A binder for this site on the HicB-like antitoxin of toxin-antitoxin system domain-containing protein, from bacteria, faces a mixed chemical problem. Acidic side chains sit among small hydrophobic patches, spread over strands, loops and a helix, and a 73-residue minibinder has to accommodate both.

Target sequence: MFRFTYPAKLSPERKDGGYVVTFRDLPEAITQGDSIKEALSEAEGALQAAIEGRIEDNMDVPAPSEPRRGERPVATPVTTALKAAVYLTLREEGISKSELARRMNVNEKEARRMLNPKHPTKVPTLERALAALGRRAEVEVR

Starting binder: MSKFKNLEDLSDEEKFKLARAARRVLKREGKDSQKEMVAFFRYLATGSEKEKERAPEKFEKFMELLDKVEEEE

Computed backbone of the complex, before any changes:
Amino acid sequence: MFRFTYPAKLSPERKDGGYVVTFRDLPEAITQGDSIKEALSEAEGALQAAIEGRIEDNMDVPAPSEPRRGERPVATPVTTALKAAVYLTLREEGISKSELARRMNVNEKEARRMLNPKHPTKVPTLERALAALGRRAEVEVR
Amino acid sequence: MSKFKNLEDLSDEEKFKLARAARRVLKREGKDSQKEMVAFFRYLATGSEKEKERAPEKFEKFMELLDKVEEEE
């Protein structure tokens, strides 16, 4: 089971106001906002960028840690989370992009494009990729 | 000691100042991408040259901002 909601720490800046956002699981995901609302919005962007950058560079995307007291949950945007799930499934099971393409009955270029973070892959395509890998995404709205 | 070498050397206050300064520069230039900030911080965490290649001109600007944050301590 993959989850893509990560605990974020919002640390207040007393002198100037505002908050710095950090993620224990993704140290490069750092940002700030002038209010809690802005900081959480920026946190989503930083989280997305960190996960996408790791996919692009063929790096691991660690599972979310258990939240500590005071940390805020930040969900990865849905399409990035689905791409990350496909990416991690291929990585864990040693399945090539060619094999994924074969299972989906698409050409290999389509499989590569789907895993490119810069390509705006549609949700139904990512769901079919997950199904071809024996996975099913479930959605929770909070 | 002298200059920050990696992300672990930055306090939360320094991270705040650097992130705020970087966001201002990116917005002024019409850029709204978290990718460049994350690439910079990943470089500080790992030293990867790939991160510098993603935004070479902005990377130099980020290094200048980092130096200013160190001096204000």
């Amino acid at each position: 089971m993959f989850r893509f909601t990560y605990p974020a720490k919002l640390s207040p800046e007393r002198k100037d106001g505002g908050y710095v956002v950090t993620f224990r699981d993704l140290p490069e995901a750092i940002t700030q906002g002038d209010s809690i609302k802005e900081a959480l919005s920026e946190a989503e962007g930083a989280l997305q960028a960190a996960i996408e950058g790791r996919i692009e560079d063929n790096m691991d995307v660690p599972a979310p840690s258990e939240p500590r007291r005071g940390e805020r949950p930040v969900a990865t945007p849905v399409t990035t989370a689905l791409k990350a799930a496909v990416y991690l499934t291929l990585r864990e099971e040693g399945i090539s992009k060619s094999e994924l393409a074969r299972r989906m009955n698409v050409n290999e270029k389509e499989a590569r494009r789907m895993l490119n973070p810069k390509h705006p892959t549609k949700v139904p395509t990512l769901e079919r990729a997950l199904a071809a890998l024996g996975r099913r995404a479930e959605v929770e709205v909070r | 000691m002298s200059k920050f070498k990696n992300l672990e050397d930055l306090s939360d206050e320094e991270k705040f100042k650097l992130a705020r300064a970087a966001r201002r520069v990116l917005k002024r230039e019409g850029k709204d991408s978290q990718k460049e900030m994350v690439a910079f911080f990943r470089y500080l965490a790992t030293g990867s040259e790939k991160e510098k290649e993603r935004a070479p001109e902005k990377f130099e600007k980020f290094m200048e901002l980092l130096d200013k944050v160190e001096e204000e301590e």

All structures and outcomes here are computed predictions, with no experimental check.

The first trial changes R to I at position 23 and R to K at position 54. For this variant, predicted affinity declines. In the binder's first helix, R23 forms salt bridges with target E38 and E42 and a hydrogen bond to the backbone of target Q32, whereas isoleucine only rests against Q32. Binder K54 keeps the bridge to target D57 but loses the one to E56. Weaker charge pairing is a plausible cause.

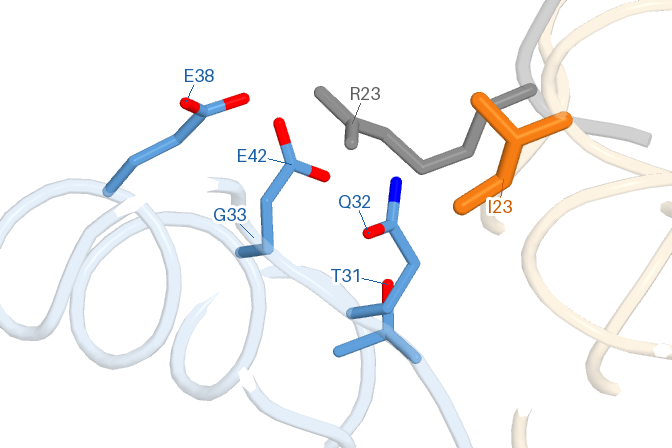
R to I at position 23 near target Q32, E38 and E42, with the old side chain gray, the new one orange and target residues blue. Here and below, any dashes link polar atoms that lie close in one sampled model; only those that persist from model to model count as bonds in the text.

Returning to the starting design, the next trial changes K to Q at position 35 and R to E at position 42, both in the second helix. The modelled interaction is disfavoured. Position 35 only grazes the target either way. Binder R42, however, lies against target E28 and M59, hydrogen bonds to the G53 backbone and pairs with D57. Glutamate keeps only the E28 contact and probably repels D57.

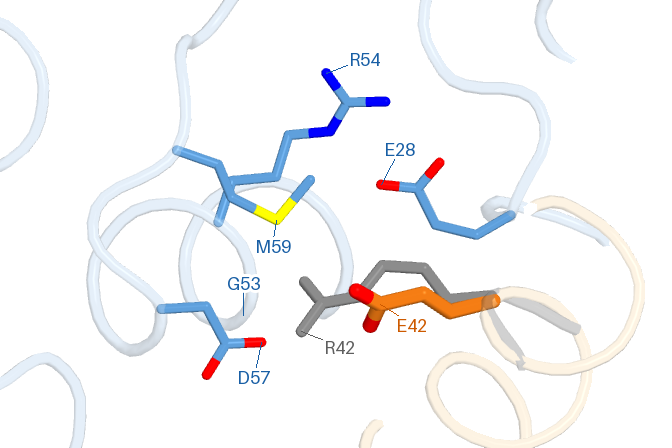
R to E at position 42, with target E28, G53, D57 and M59.

With F to E at position 16 and R to I at position 20, predicted binding appears diminished. Binder F16 spreads its ring across target E13, G18, Y19, V20 and Q32, while glutamate finds no lasting partner. Isoleucine cannot reproduce binder R20's salt bridge to target D16, and the binder shifts position.

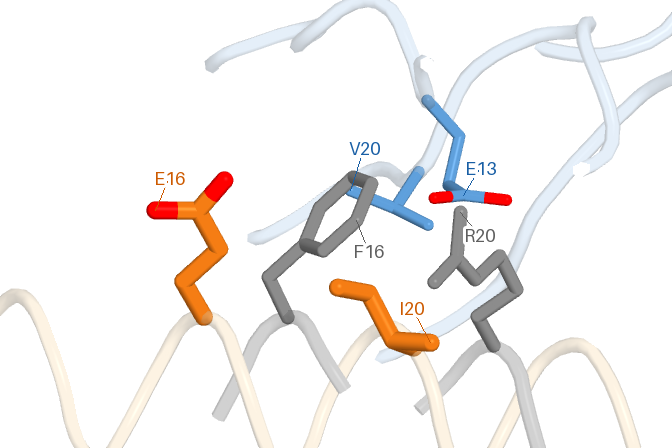
F to E at position 16 and R to I at position 20 near target E13 and V20, with the old binder laid onto the new pose.

If L to F at position 7 and V to T at position 38 are tested, they should come out behind the best design so far. Binder L7, in a loop, touches target P27 and I30, but phenylalanine reaches only I30. Binder V38 sits against target E28, A46, A49 and A50. Threonine loses A46, and its hydroxyl may suit these alanines poorly.

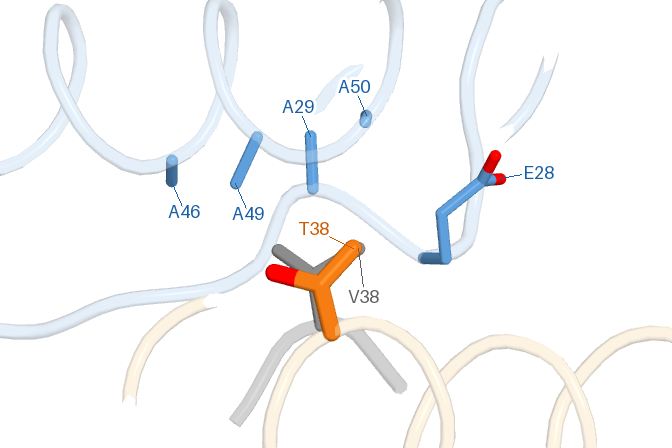
V to T at position 38, with target E28, A46, A49 and A50.

Next come Q to N at position 34 and K to D at position 35. Predicted affinity improves, and both replacements carry forward. The shorter binder N34 gives up hydrogen bonds to target E42 and touches only G45. Binder D35 gains a salt bridge to target K118, although it also sits near the like-charged E52. The new bridge may outweigh the losses, but neither replacement is tested alone.

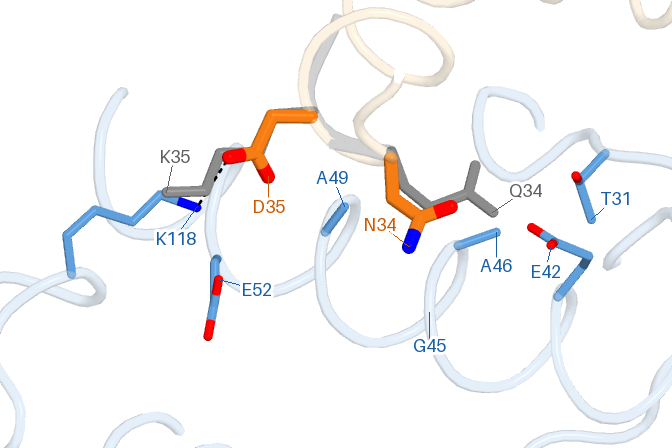
Q to N at position 34 and K to D at position 35, with target E42, G45, E52 and K118.

Under F to Y at position 4 and E to I at position 73, the modelled interaction is favoured, and both are kept. These loop positions near the binder's ends make no stable target contact before or after, so contacts do not explain the gain.

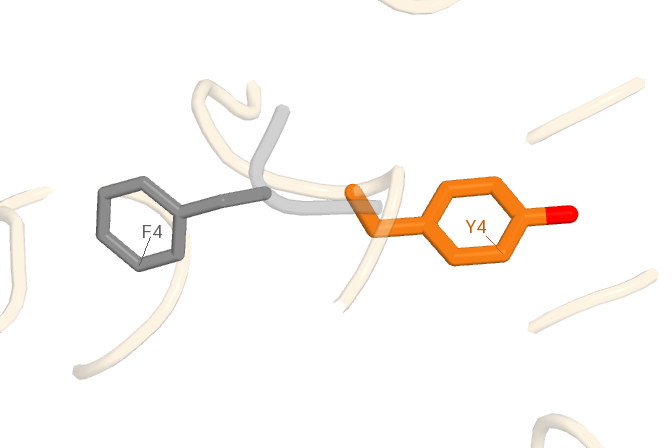
F to Y at position 4, with no target residue close enough to draw.

In the presence of A to E at position 19 and R to I at position 42, predicted binding appears greatly diminished. The model cannot place this variant reliably. Binder A19 had fitted against target T31 and Q32, where glutamate may be too large or too charged, and isoleucine cannot supply R42's polar bonds. Either could be responsible.

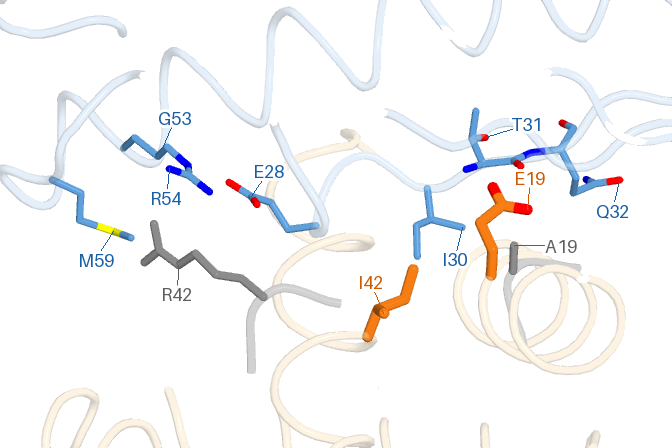
A to E at position 19 and R to I at position 42 near target T31, Q32, G53 and M59, with the variant laid onto the earlier pose.

A variant with L to H at position 7 and F to I at position 41 should come out far behind the best design so far. Histidine loses binder L7's contacts with target P27 and I30. Binder I41 still touches target E28 and I30, as the ring did, but binder A19 loses target T31 and Q32. Thinner hydrophobic cover around target I30 may loosen the fit.

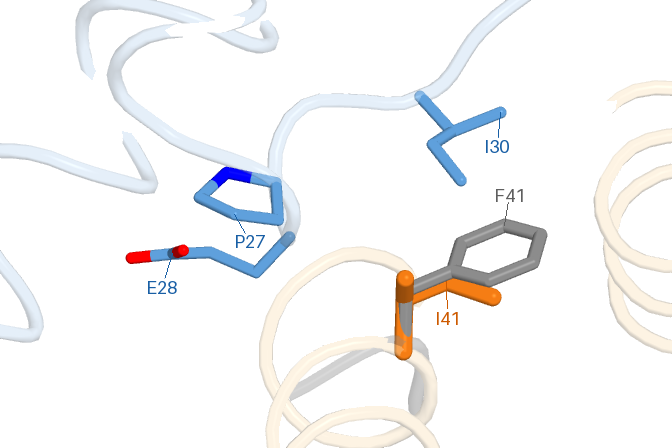
F to I at position 41, with target P27, E28 and I30.

The next trial combines F to N at position 16, R to Q at position 20, and R to K at positions 42 and 54. Predicted affinity declines sharply. Binder K42 preserves most of arginine's contacts, and position 54 is off the interface here. Binder Q20 trades target Q32 for E13, while N16 retains only target V20, making the lost ring a likely contributor.

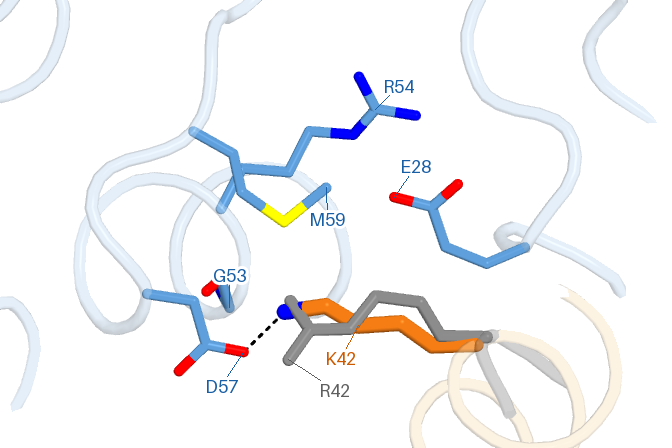
R to K at position 42, with target E28, G53, D57 and M59.

Under L to A at position 7, F to L at position 16, F to Y at position 41 and K to E at position 58, the modelled interaction is strongly disfavoured. No dependable placement emerges, so the new contacts are unknown. The variant shrinks two hydrophobic side chains, adds a hydroxyl to a third, and puts an acid where binder K58 had brushed target D57.

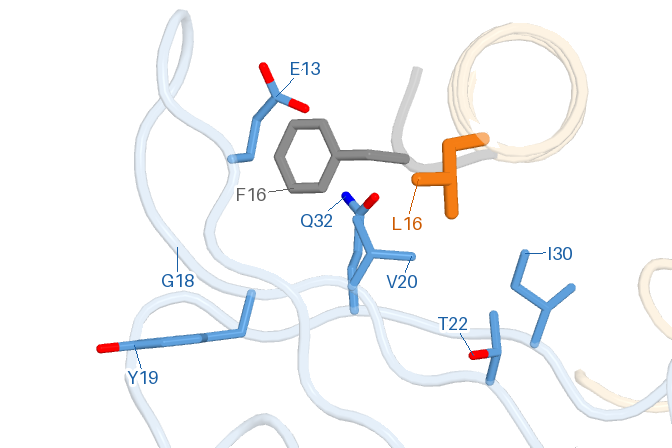
F to L at position 16, with target E13, Y19, V20 and Q32.

With K to E at position 3, E to K at position 8, A to M at position 22 and K to R at position 50, predicted binding appears enhanced, and all four carry forward. None holds a contact with the target. Binder R20 now also leans on target D16, and binder R23 on target Q32 and E42, so the effect may be indirect.

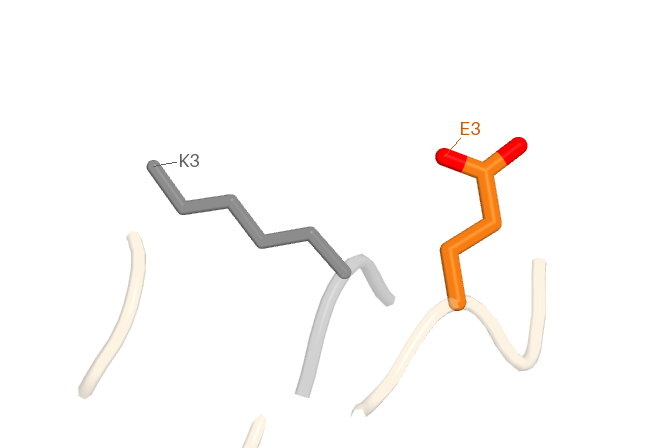
K to E at position 3, with the old binder laid onto the new pose and no target residue close enough to draw.

If V to L at position 38 and R to H at position 42 are tested, they should fall far behind the best design so far. The larger binder L38 loses target A46. Histidine, shorter than arginine and mostly uncharged, keeps none of binder R42's contacts, including the bonds to target G53 and D57.

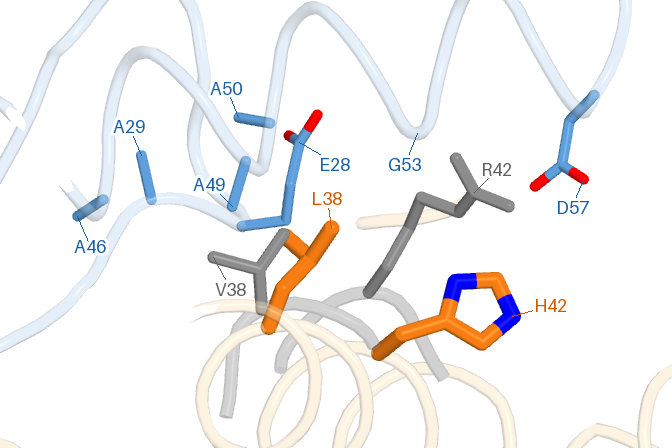
V to L at position 38 and R to H at position 42, with target A46, A49, A50, G53 and D57.

For R to N at position 20, M to A at position 37, F to Y at position 41 and R to K at position 42, predicted affinity declines. Binder Y41 and K42 largely preserve their predecessors' contacts. Binder N20 loses the salt bridge to target D16, and A37 no longer reaches target T31. Those losses are the more visible suspects, though the similar-looking replacements may cost something too.

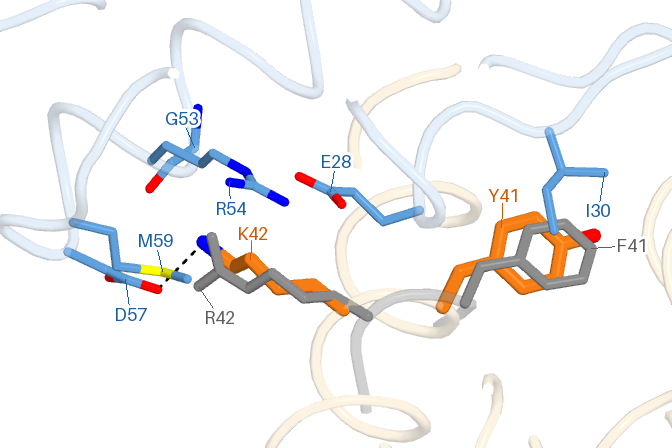
R to K at position 42 and F to Y at position 41, with target E28, I30, G53 and D57.

Under K to Y at position 15, F to L at position 16, R to F at position 23 and N to D at position 34, the modelled interaction is strongly disfavoured. The binder shifts, and its new aromatics find partners, including target P27 for Y15 and target V20 for F23. But binder R23's salt bridges vanish, L16 covers less than the ring did, and D34 sits near the acidic target E42. The added packing seemingly cannot compensate.

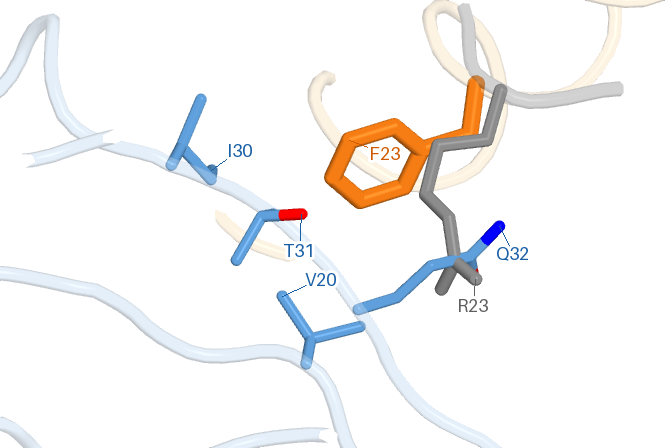
R to F at position 23 near target V20, I30, T31 and Q32, with the old binder laid onto the new pose.

With K to S at position 15, F to L at position 16, A to M at position 19 and R to K at position 23, predicted binding appears greatly diminished. Binder S15 almost leaves target I30, L16 keeps only target V20, and M19 trades target T31 and Q32 for I30. Despite its charge, binder K23 makes neither of arginine's salt bridges, suggesting that reach and geometry matter too.

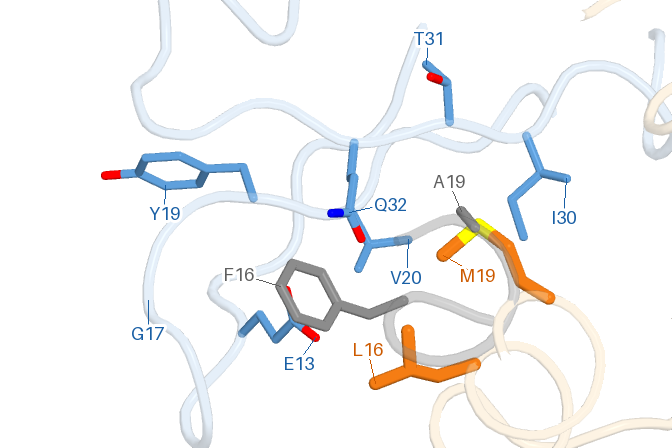
F to L at position 16 and A to M at position 19, with target Y19, V20, I30, T31 and Q32.

A variant with E to L at position 36, E to Q at position 51 and A to K at position 55 should come out ahead of the best design so far, and all three are kept. None is in lasting contact with the target, and a few contacts elsewhere disappear. The binder becomes less negative, which might suit this acidic site, but the contacts offer no explanation.

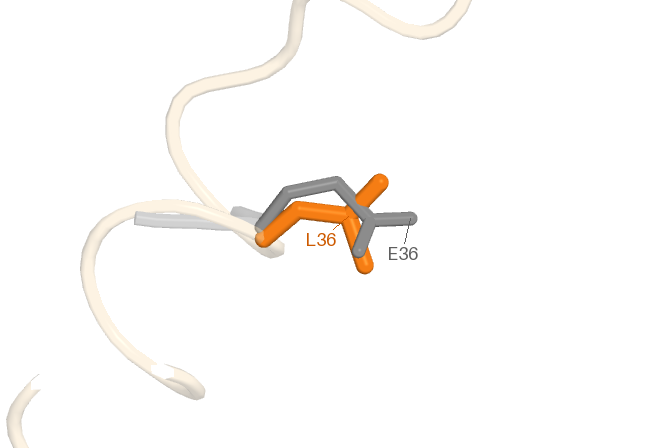
E to L at position 36, with no target residue close enough to draw.

This variant is the overall best, with a confidently modelled interface and far better predicted binding than the start.

Final binder: MSEYKNLKDLSDEEKFKLARAMRRVLKREGKDSNDLMVAFFRYLATGSERQKERKPEKFEKFMELLDKVEEEI

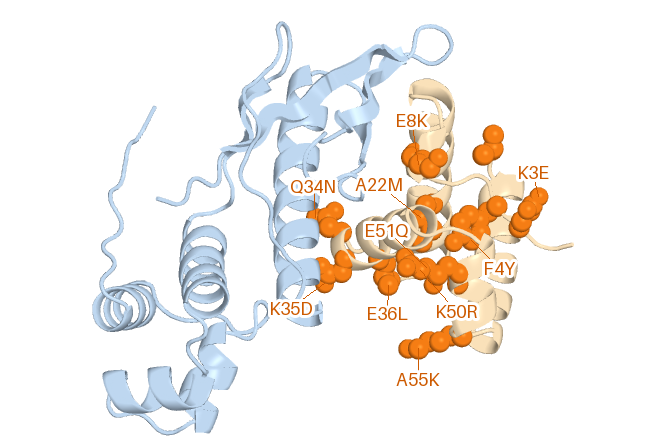
The final complex, with the target pale blue, the binder pale orange and side chains that differ from the start as orange spheres.

Because replacements always come in groups, single-position lessons remain inferences. The predictions favor hydrophobic side chains of the original shapes: binder F16 over target Y19 and V20, L7 and F41 around target I30, a small A19 against target T31, and V38 on the target's alanines. Around these, they favor arginines at binder positions 20, 23 and 42, facing target D16, E42 and D57, and N34 together with D35, whose acid pairs with target K118.

The changes to avoid are shrinking the ring at binder position 16, enlarging positions 19 or 38, stripping charge from those arginines, and placing an acid at positions 34 or 42. Most replacements that accompany predicted gains lie outside the contact surface, so those positions are worth exploring while the central contacts stay in place.